# Minibinder design against a Myxococcota macro domain-containing protein

The target was a macro domain-containing protein from Myxococcota.

Target sequence: MRLSTFVGSLVDQALGAHAIVNASNPHVGLGSGVSGAIRAACGGAAFQTEVRRAWEDAFDEPLEAGDCLVTGAGTARAFRWVLHVPAVDYTARDPETGGSSGPARTQACAAAALEEAGALAEAHGLVGRFVLGFPLLGAGHGGLGEVASAAAMMRAFVDAPVGVWEVRVAVLEERLARLVEHAAERFGLR

Starting binder sequence: MSDFDFENPSETERKILKALEELGADTLSPEQLKQAVNVMKQFADDPSIYPFLAELMKDYLEEEE

The predicted pose of the binder on its target:
Amino acid sequence: MRLSTFVGSLVDQALGAHAIVNASNPHVGLGSGVSGAIRAACGGAAFQTEVRRAWEDAFDEPLEAGDCLVTGAGTARAFRWVLHVPAVDYTARDPETGGSSGPARTQACAAAALEEAGALAEAHGLVGRFVLGFPLLGAGHGGLGEVASAAAMMRAFVDAPVGVWEVRVAVLEERLARLVEHAAERFGLR
Amino acid sequence: MSDFDFENPSETERKILKALEELGADTLSPEQLKQAVNVMKQFADDPSIYPFLAELMKDYLEEEE
Repeated sequence: MRLSTFVGSLVDQALGAHAIVNASNPHVGLGSGVSGAIRAACGGAAFQTEVRRAWEDAFDEPLEAGDCLVTGAGTARAFRWVLHVPAVDYTARDPETGGSSGPARTQACAAAALEEAGALAEAHGLVGRFVLGFPLLGAGHGGLGEVASAAAMMRAFVDAPVGVWEVRVAVLEERLARLVEHAAERFGLR
Repeated sequence: MSDFDFENPSETERKILKALEELGADTLSPEQLKQAVNVMKQFADDPSIYPFLAELMKDYLEEEE
């Protein structure tokens, strides 16, 4: 599996991904940030309705870390699928087990998206050619959250299924691209 | 995980502090150091990556300046 970075929007045609990963929430609300950009590119409110119905058809419960909802791309032409993972969950803390957001959730979400992308590659004759686009999952605001996200994603990427040919990480700033590339080098992915 | 206490570090926190010291992280402010320790604790299931994490955090913080 190959890794590269892209300085630009995750929804940009120039990213060249077959599927992109949505940093979503357990209820797959396409509100702001990465999810808001995806909603806008995929057709707005109509796409949100489509995603909500797909979620209701496939799951009986809010998404948990390790779940991935696969949808089409609505009106977008830049990619064929959106892989929705609950990278952010402000309410999922289990008081007894301590389950919460952070690197473990980020790693599990990235791994779930990779597994689903592998299944899509097999189903659509794209094994060895499938390109999966990622945002920086679960980065949060400022500080070292971005480092934690990059490291957690690399821990998932080292175990990527054979079907995924390339992962492209889309970031909006050159310094974040350097962070991702540096992390990839440390984990032997470049 | 609870916030790091400089006066009573856990064994995990001591390993993290050692990795940070070995990479010359003595230029970090107390606030930056606390943040770095708290981030690295979230990877306590695999301490073997602590040198890599410490290096990434040091480089990232230096670029922000």

All structures and binding outcomes here are computed predictions, with no experimental measurements behind them.

## Helix 2, helix 3 and the connecting loop

The first design combined the binder mutations Phe43→Leu, Asp45→Thr, Ile49→Arg and Tyr60→Phe. The predicted call was much weaker binding than the starting design, which remained the baseline.

Phe43, in helix 2, had nestled among the target's Pro103, Ala148, Ala151, Ala152 and Arg155. In the loop, Asp45 had formed a salt bridge with target Arg155, and Ile49 had touched Phe187. Tyr60, in helix 3, had lain against target Leu144, Val147, Arg175 and Leu179, hydrogen bonding to Glu146 and Arg175. The variant could not be placed reliably, and no single mutation could be blamed.

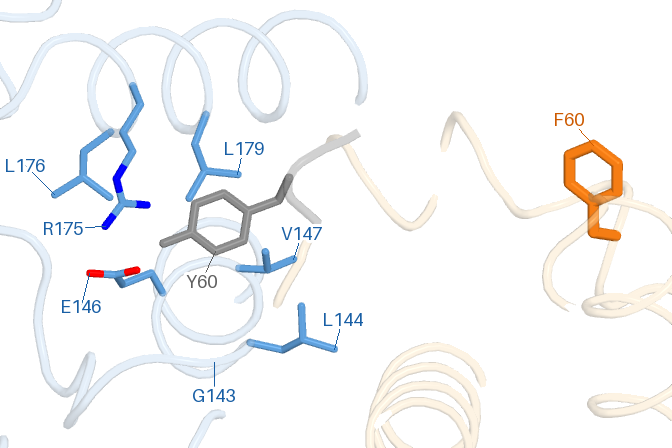
Tyr60→Phe overlaid on the baseline pose, with the old side chain gray, the new one orange and target residues, including Leu144, Glu146 and Arg175, blue. Here and below, any dashes link polar atoms that lie close in one sampled model; the description keeps to bonds found in a majority of the models.

After Leu61→Gln in helix 3, the binder showed a predicted loss in affinity relative to the baseline. Leucine had rested against target Leu144, which glutamine only grazed, suggesting that a polar amide covered this hydrophobic residue poorly. Binder Tyr60 gained a contact with Gly143, but binder Gln35 and Ile49 lost theirs with Leu144 and Phe187, respectively.

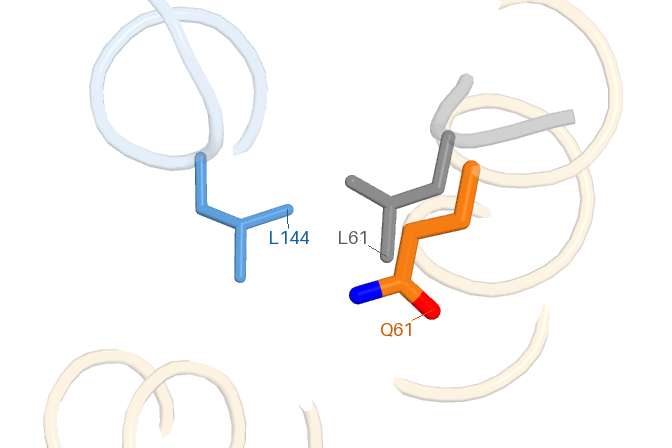
Leu61→Gln beside target Leu144.

## The patch around target Ala148 and Ala151

The Phe43→Met variant was predicted to engage the target far less strongly than the baseline did. No dependable pose emerged. Methionine is hydrophobic, but its flexible chain probably could not replace a flat ring spread over the target's Pro103 and small alanine side chains.

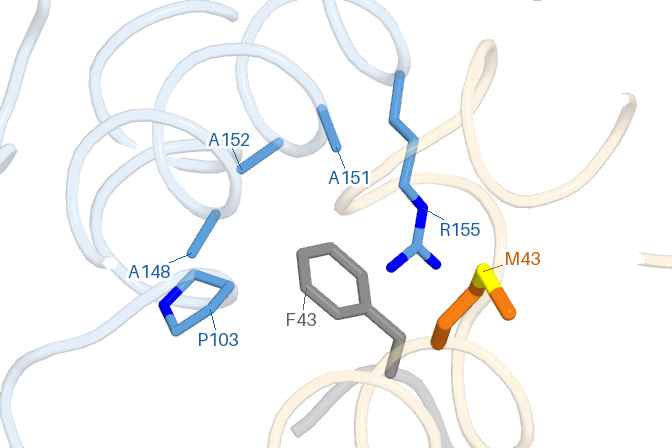
Phe43→Met overlaid on the baseline pose, among target Pro103, Ala148, Ala151, Ala152 and Arg155.

Engineered into the baseline, the Phe43→Trp mutation loosened predicted binding. The penalty was smaller than with methionine, although the pose was again uncertain. Tryptophan may have preserved some aromatic packing while being too bulky to sit as phenylalanine had.

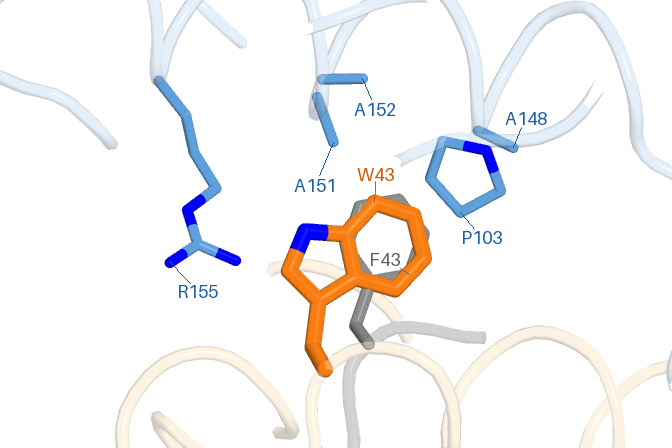
Phe43→Trp with target Pro103, Ala148, Ala151, Ala152 and Arg155.

Taken alone, Phe43→Ile gave a design expected to bind far less tightly than the baseline. It too lacked a reliable pose. Isoleucine is shorter and branches near the backbone, so it plausibly could not span the patch. Hydrophobicity alone seemed insufficient here.

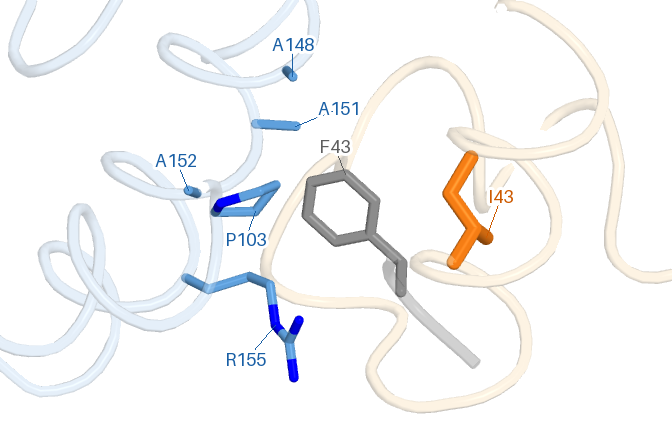
Phe43→Ile overlaid on the baseline pose, facing target Pro103, Ala151 and Arg155.

## Around target Leu144

The computed effect of Ala36→Leu on binding was detrimental. This helix 2 alanine had only brushed target Leu144, and the variant's placement was uncertain. The larger side chain may have crowded either the interface or the binder's own helices.

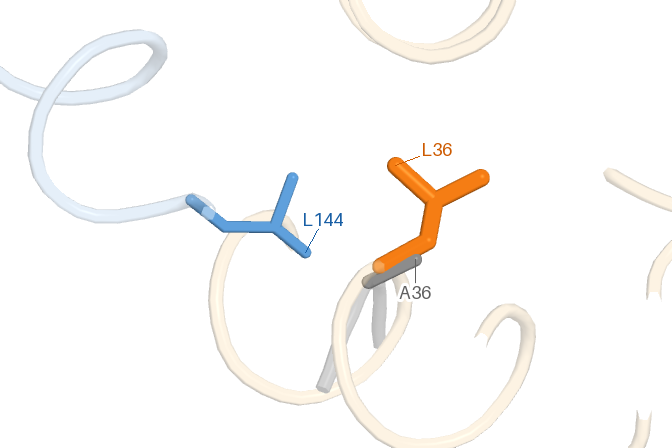
Ala36→Leu near target Leu144.

The next design carried Leu61→Tyr, and the prediction was reduced binding. Tyrosine still lay against target Leu144, but the contacts from binder Gln35 to Leu144 and binder Ile49 to Phe187 disappeared, as they had with glutamine. Binder Tyr60 gained Gly143 and lost Leu179. Both replacements at position 61 thus appeared to disturb packing elsewhere.

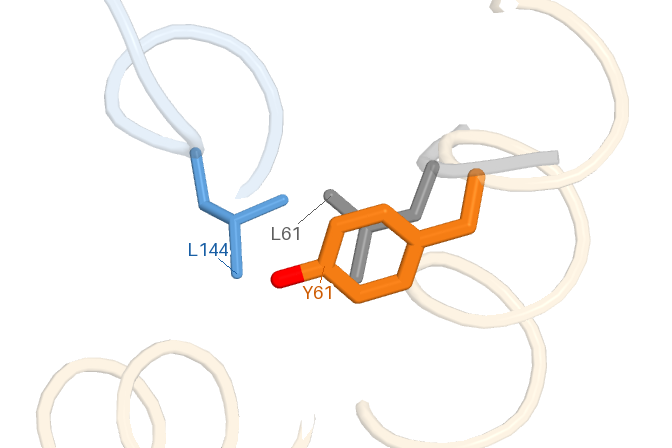
Leu61→Tyr beside target Leu144.

After Val39→Tyr, modelled affinity fell below that of the baseline. From helix 2, valine had touched both Leu144 and Ala148 on the target. The variant gave no trustworthy pose, but a likely explanation was that a large ring did not fit a space suited to a compact side chain.

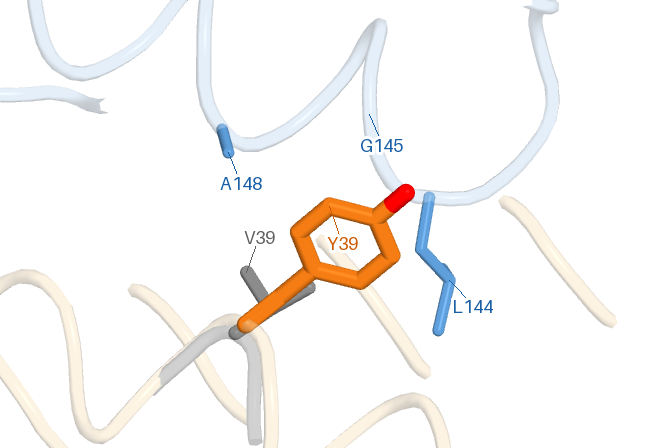
Val39→Tyr with target Leu144, Gly145 and Ala148.

## Across the binding face and its loops

The design with Phe43→Pro, Leu56→Arg, Met57→Ile and Glu64→Gln was predicted to engage the target far less strongly than the baseline did. In helix 3, Leu56 had contacted target His182 and Ala183, and Met57 had contacted Leu144 and Val147. Glu64, in the binder's tail, had skimmed Gly143 and Arg175.

No reliable pose was found. Proline removed the ring at position 43 and may have distorted helix 2, while arginine put a charge at a packing position, but the individual effects could not be separated.

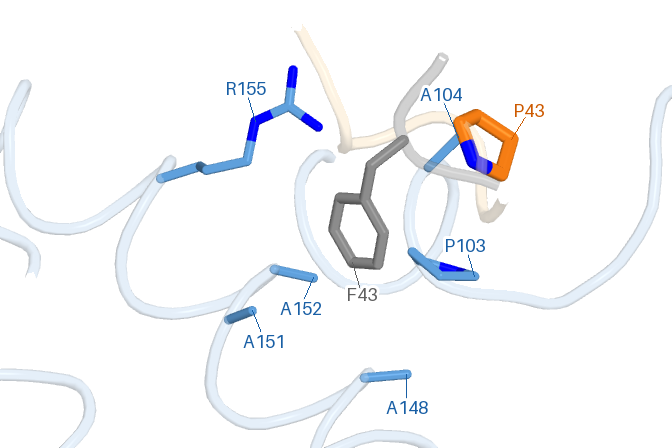
Phe43→Pro overlaid on the baseline pose, near target Pro103, Ala148, Ala151 and Arg155.

Introduced into the baseline, Ser48→Gly roughly preserved predicted binding and was not carried forward. Neither residue at this loop position made a persistent target contact. Binder Phe43 lost its contact with Ala152 at no evident cost.

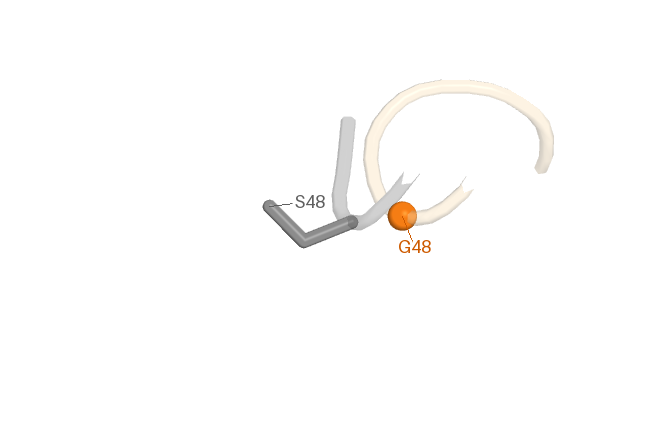
Ser48→Gly, with no target residue near enough to be drawn.

Taken together, Phe43→Trp, Glu55→Arg, Tyr60→Ala and Glu63→Asp gave a design expected to bind far less tightly than the baseline. Binder Glu55 and Glu63 had formed salt bridges with target Arg186 and Arg178, respectively. Arginine at position 55 could have repelled Arg186, and alanine removed the broad ring at position 60, though no dependable pose confirmed either explanation. The loss exceeded that from Phe43→Trp alone, suggesting that the other mutations collectively added harm.

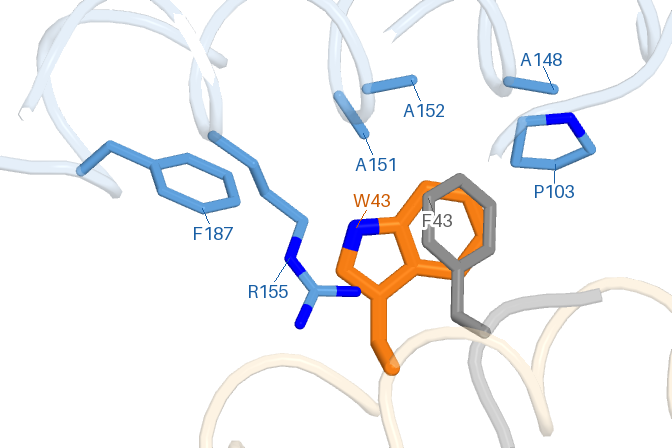
Phe43→Trp with target Pro103, Ala151, Arg155 and Phe187.

The combined effect of Phe43→Trp, Ile49→Val, Leu53→Ile and Tyr60→His on predicted binding was strongly detrimental. Binder Leu53, in helix 3, had only grazed target Ala151. Valine shortened the side chain facing target Phe187, and histidine offered a smaller, more polar ring to Val147 and Leu179. Either may have compounded the tryptophan penalty, but the pose was too uncertain to tell.

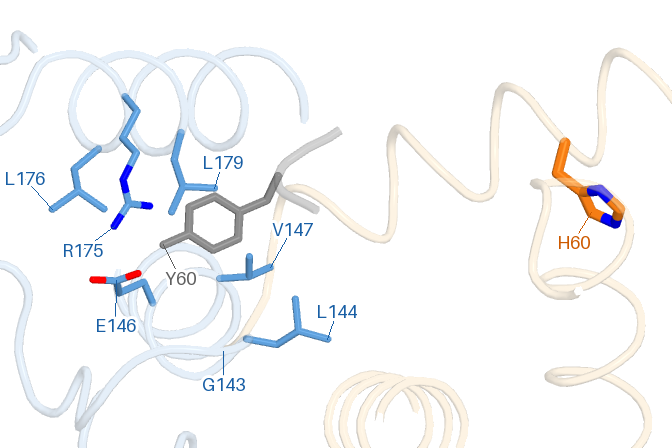
Tyr60→His overlaid on the baseline pose, among target Leu144, Val147, Arg175 and Leu179.

## Along the target helix from Arg175 to Phe187

The next design carried Phe52→Ile. The predicted call was greatly enhanced binding, and it became the baseline. Phenylalanine, early in helix 3, had leaned on target Arg186, whereas isoleucine reached both Arg186 and Phe187.

Binder Glu55 also gained packing and a hydrogen bond with His182, and binder Glu63 came against Arg175, although Tyr60 lost its hydrogen bond to target Glu146. The smaller, branched side chain may have let helix 3 settle more closely along the target helix.

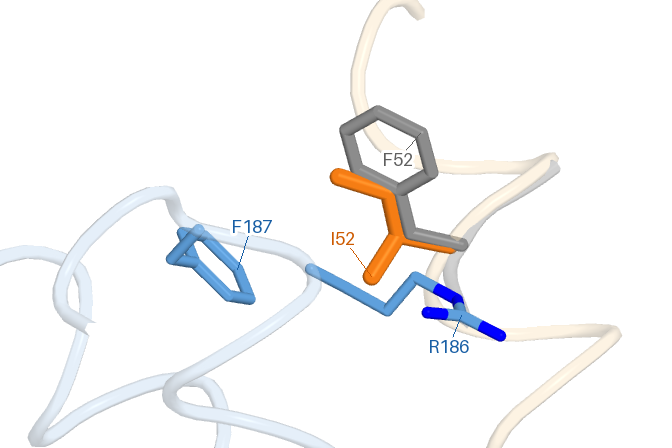
Phe52→Ile beside target Arg186 and Phe187.

After Leu33→Lys, Ile49→Leu, Ile52→Phe and Glu55→Asp, the binder showed a large predicted loss in affinity relative to the new baseline, which was retained. Position 33, in helix 2, had no stable target contact either way, while Leu49 kept target Phe187 and added Arg155. Restoring Phe52 gave up that position's contact with Phe187.

Binder Asp55 kept the hydrogen bond to His182 and the salt bridge to Arg186 but no longer packed against either, and binder Glu63 lost its packing with Arg175. Given the preceding design, the reversal at position 52 probably contributed, possibly alongside the shorter acid at 55.

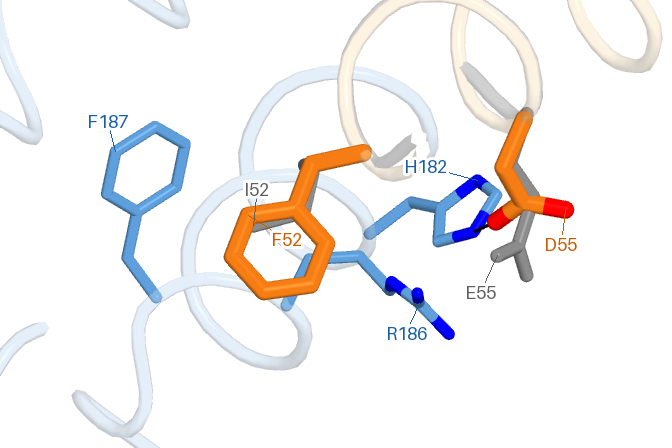
Glu55→Asp and Ile52→Phe with target His182, Arg186 and Phe187.

The design with Gln35→Ala, Pro51→Asn, Met57→Ile and Glu63→Asp was predicted to engage the target more strongly than the baseline did, and all four mutations were kept. Ala35, in helix 2, still touched target Leu144, and Ile57 retained Leu144 and Val147. In the tail, Asp63 kept the salt bridge to target Arg178 and the packing with Arg175, adding a backbone hydrogen bond to the latter. Binder Tyr60 lost a hydrogen bond to Arg175, and binder Glu64 lost its packing there.

Position 51 made no lasting target contact, so any effect of replacing proline was probably indirect, through helix 3. No mutation could be credited alone. Met57→Ile and Glu63→Asp had each appeared in a poorly performing combination, which showed that such results need not rule out every component.

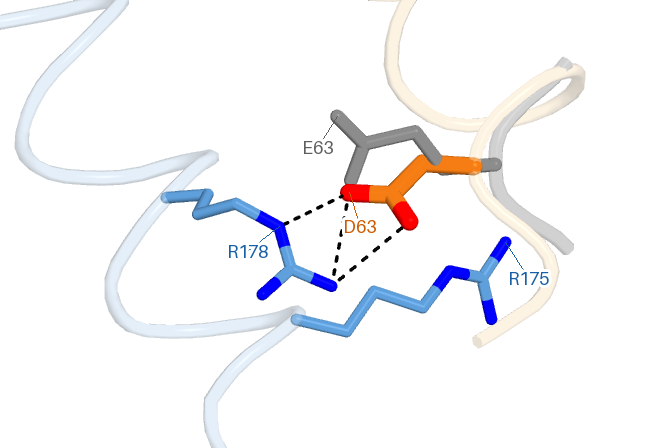
Glu63→Asp beside target Arg175 and Arg178.

## The whole interface

This last design was the best overall, with a confidently modelled interface and far better predicted binding than the start. It carried Gln35→Ala, Pro51→Asn, Phe52→Ile, Met57→Ile and Glu63→Asp.

Final binder sequence: MSDFDFENPSETERKILKALEELGADTLSPEQLKAAVNVMKQFADDPSIYNILAELIKDYLEDEE

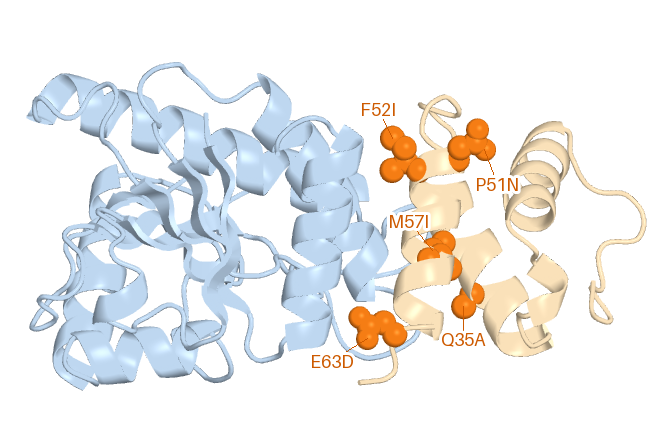
The final complex, with the target pale blue, the binder pale orange and side chains that differ from the start as orange spheres.

The predictions favored a closely fitted hydrophobic face. The clearest preferences were phenylalanine at binder position 43, over the target's Pro103 and alanine patch, and isoleucine at 52, against Arg186 and Phe187. Around target Leu144, they favored small or aliphatic residues: Ala36, Val39 and Leu61. Binder Ile49, Leu56, Ile57 and Tyr60 extended this face, while Glu55 and Asp63 supplied acids for target Arg186 and Arg178, although none of these six positions was tested alone.

The predictions argued against replacing Phe43, putting bulky residues at 36 or 39, using glutamine or tyrosine at 61, and restoring phenylalanine at 52. Side-chain shape appeared to matter more to this target than added hydrophobic bulk.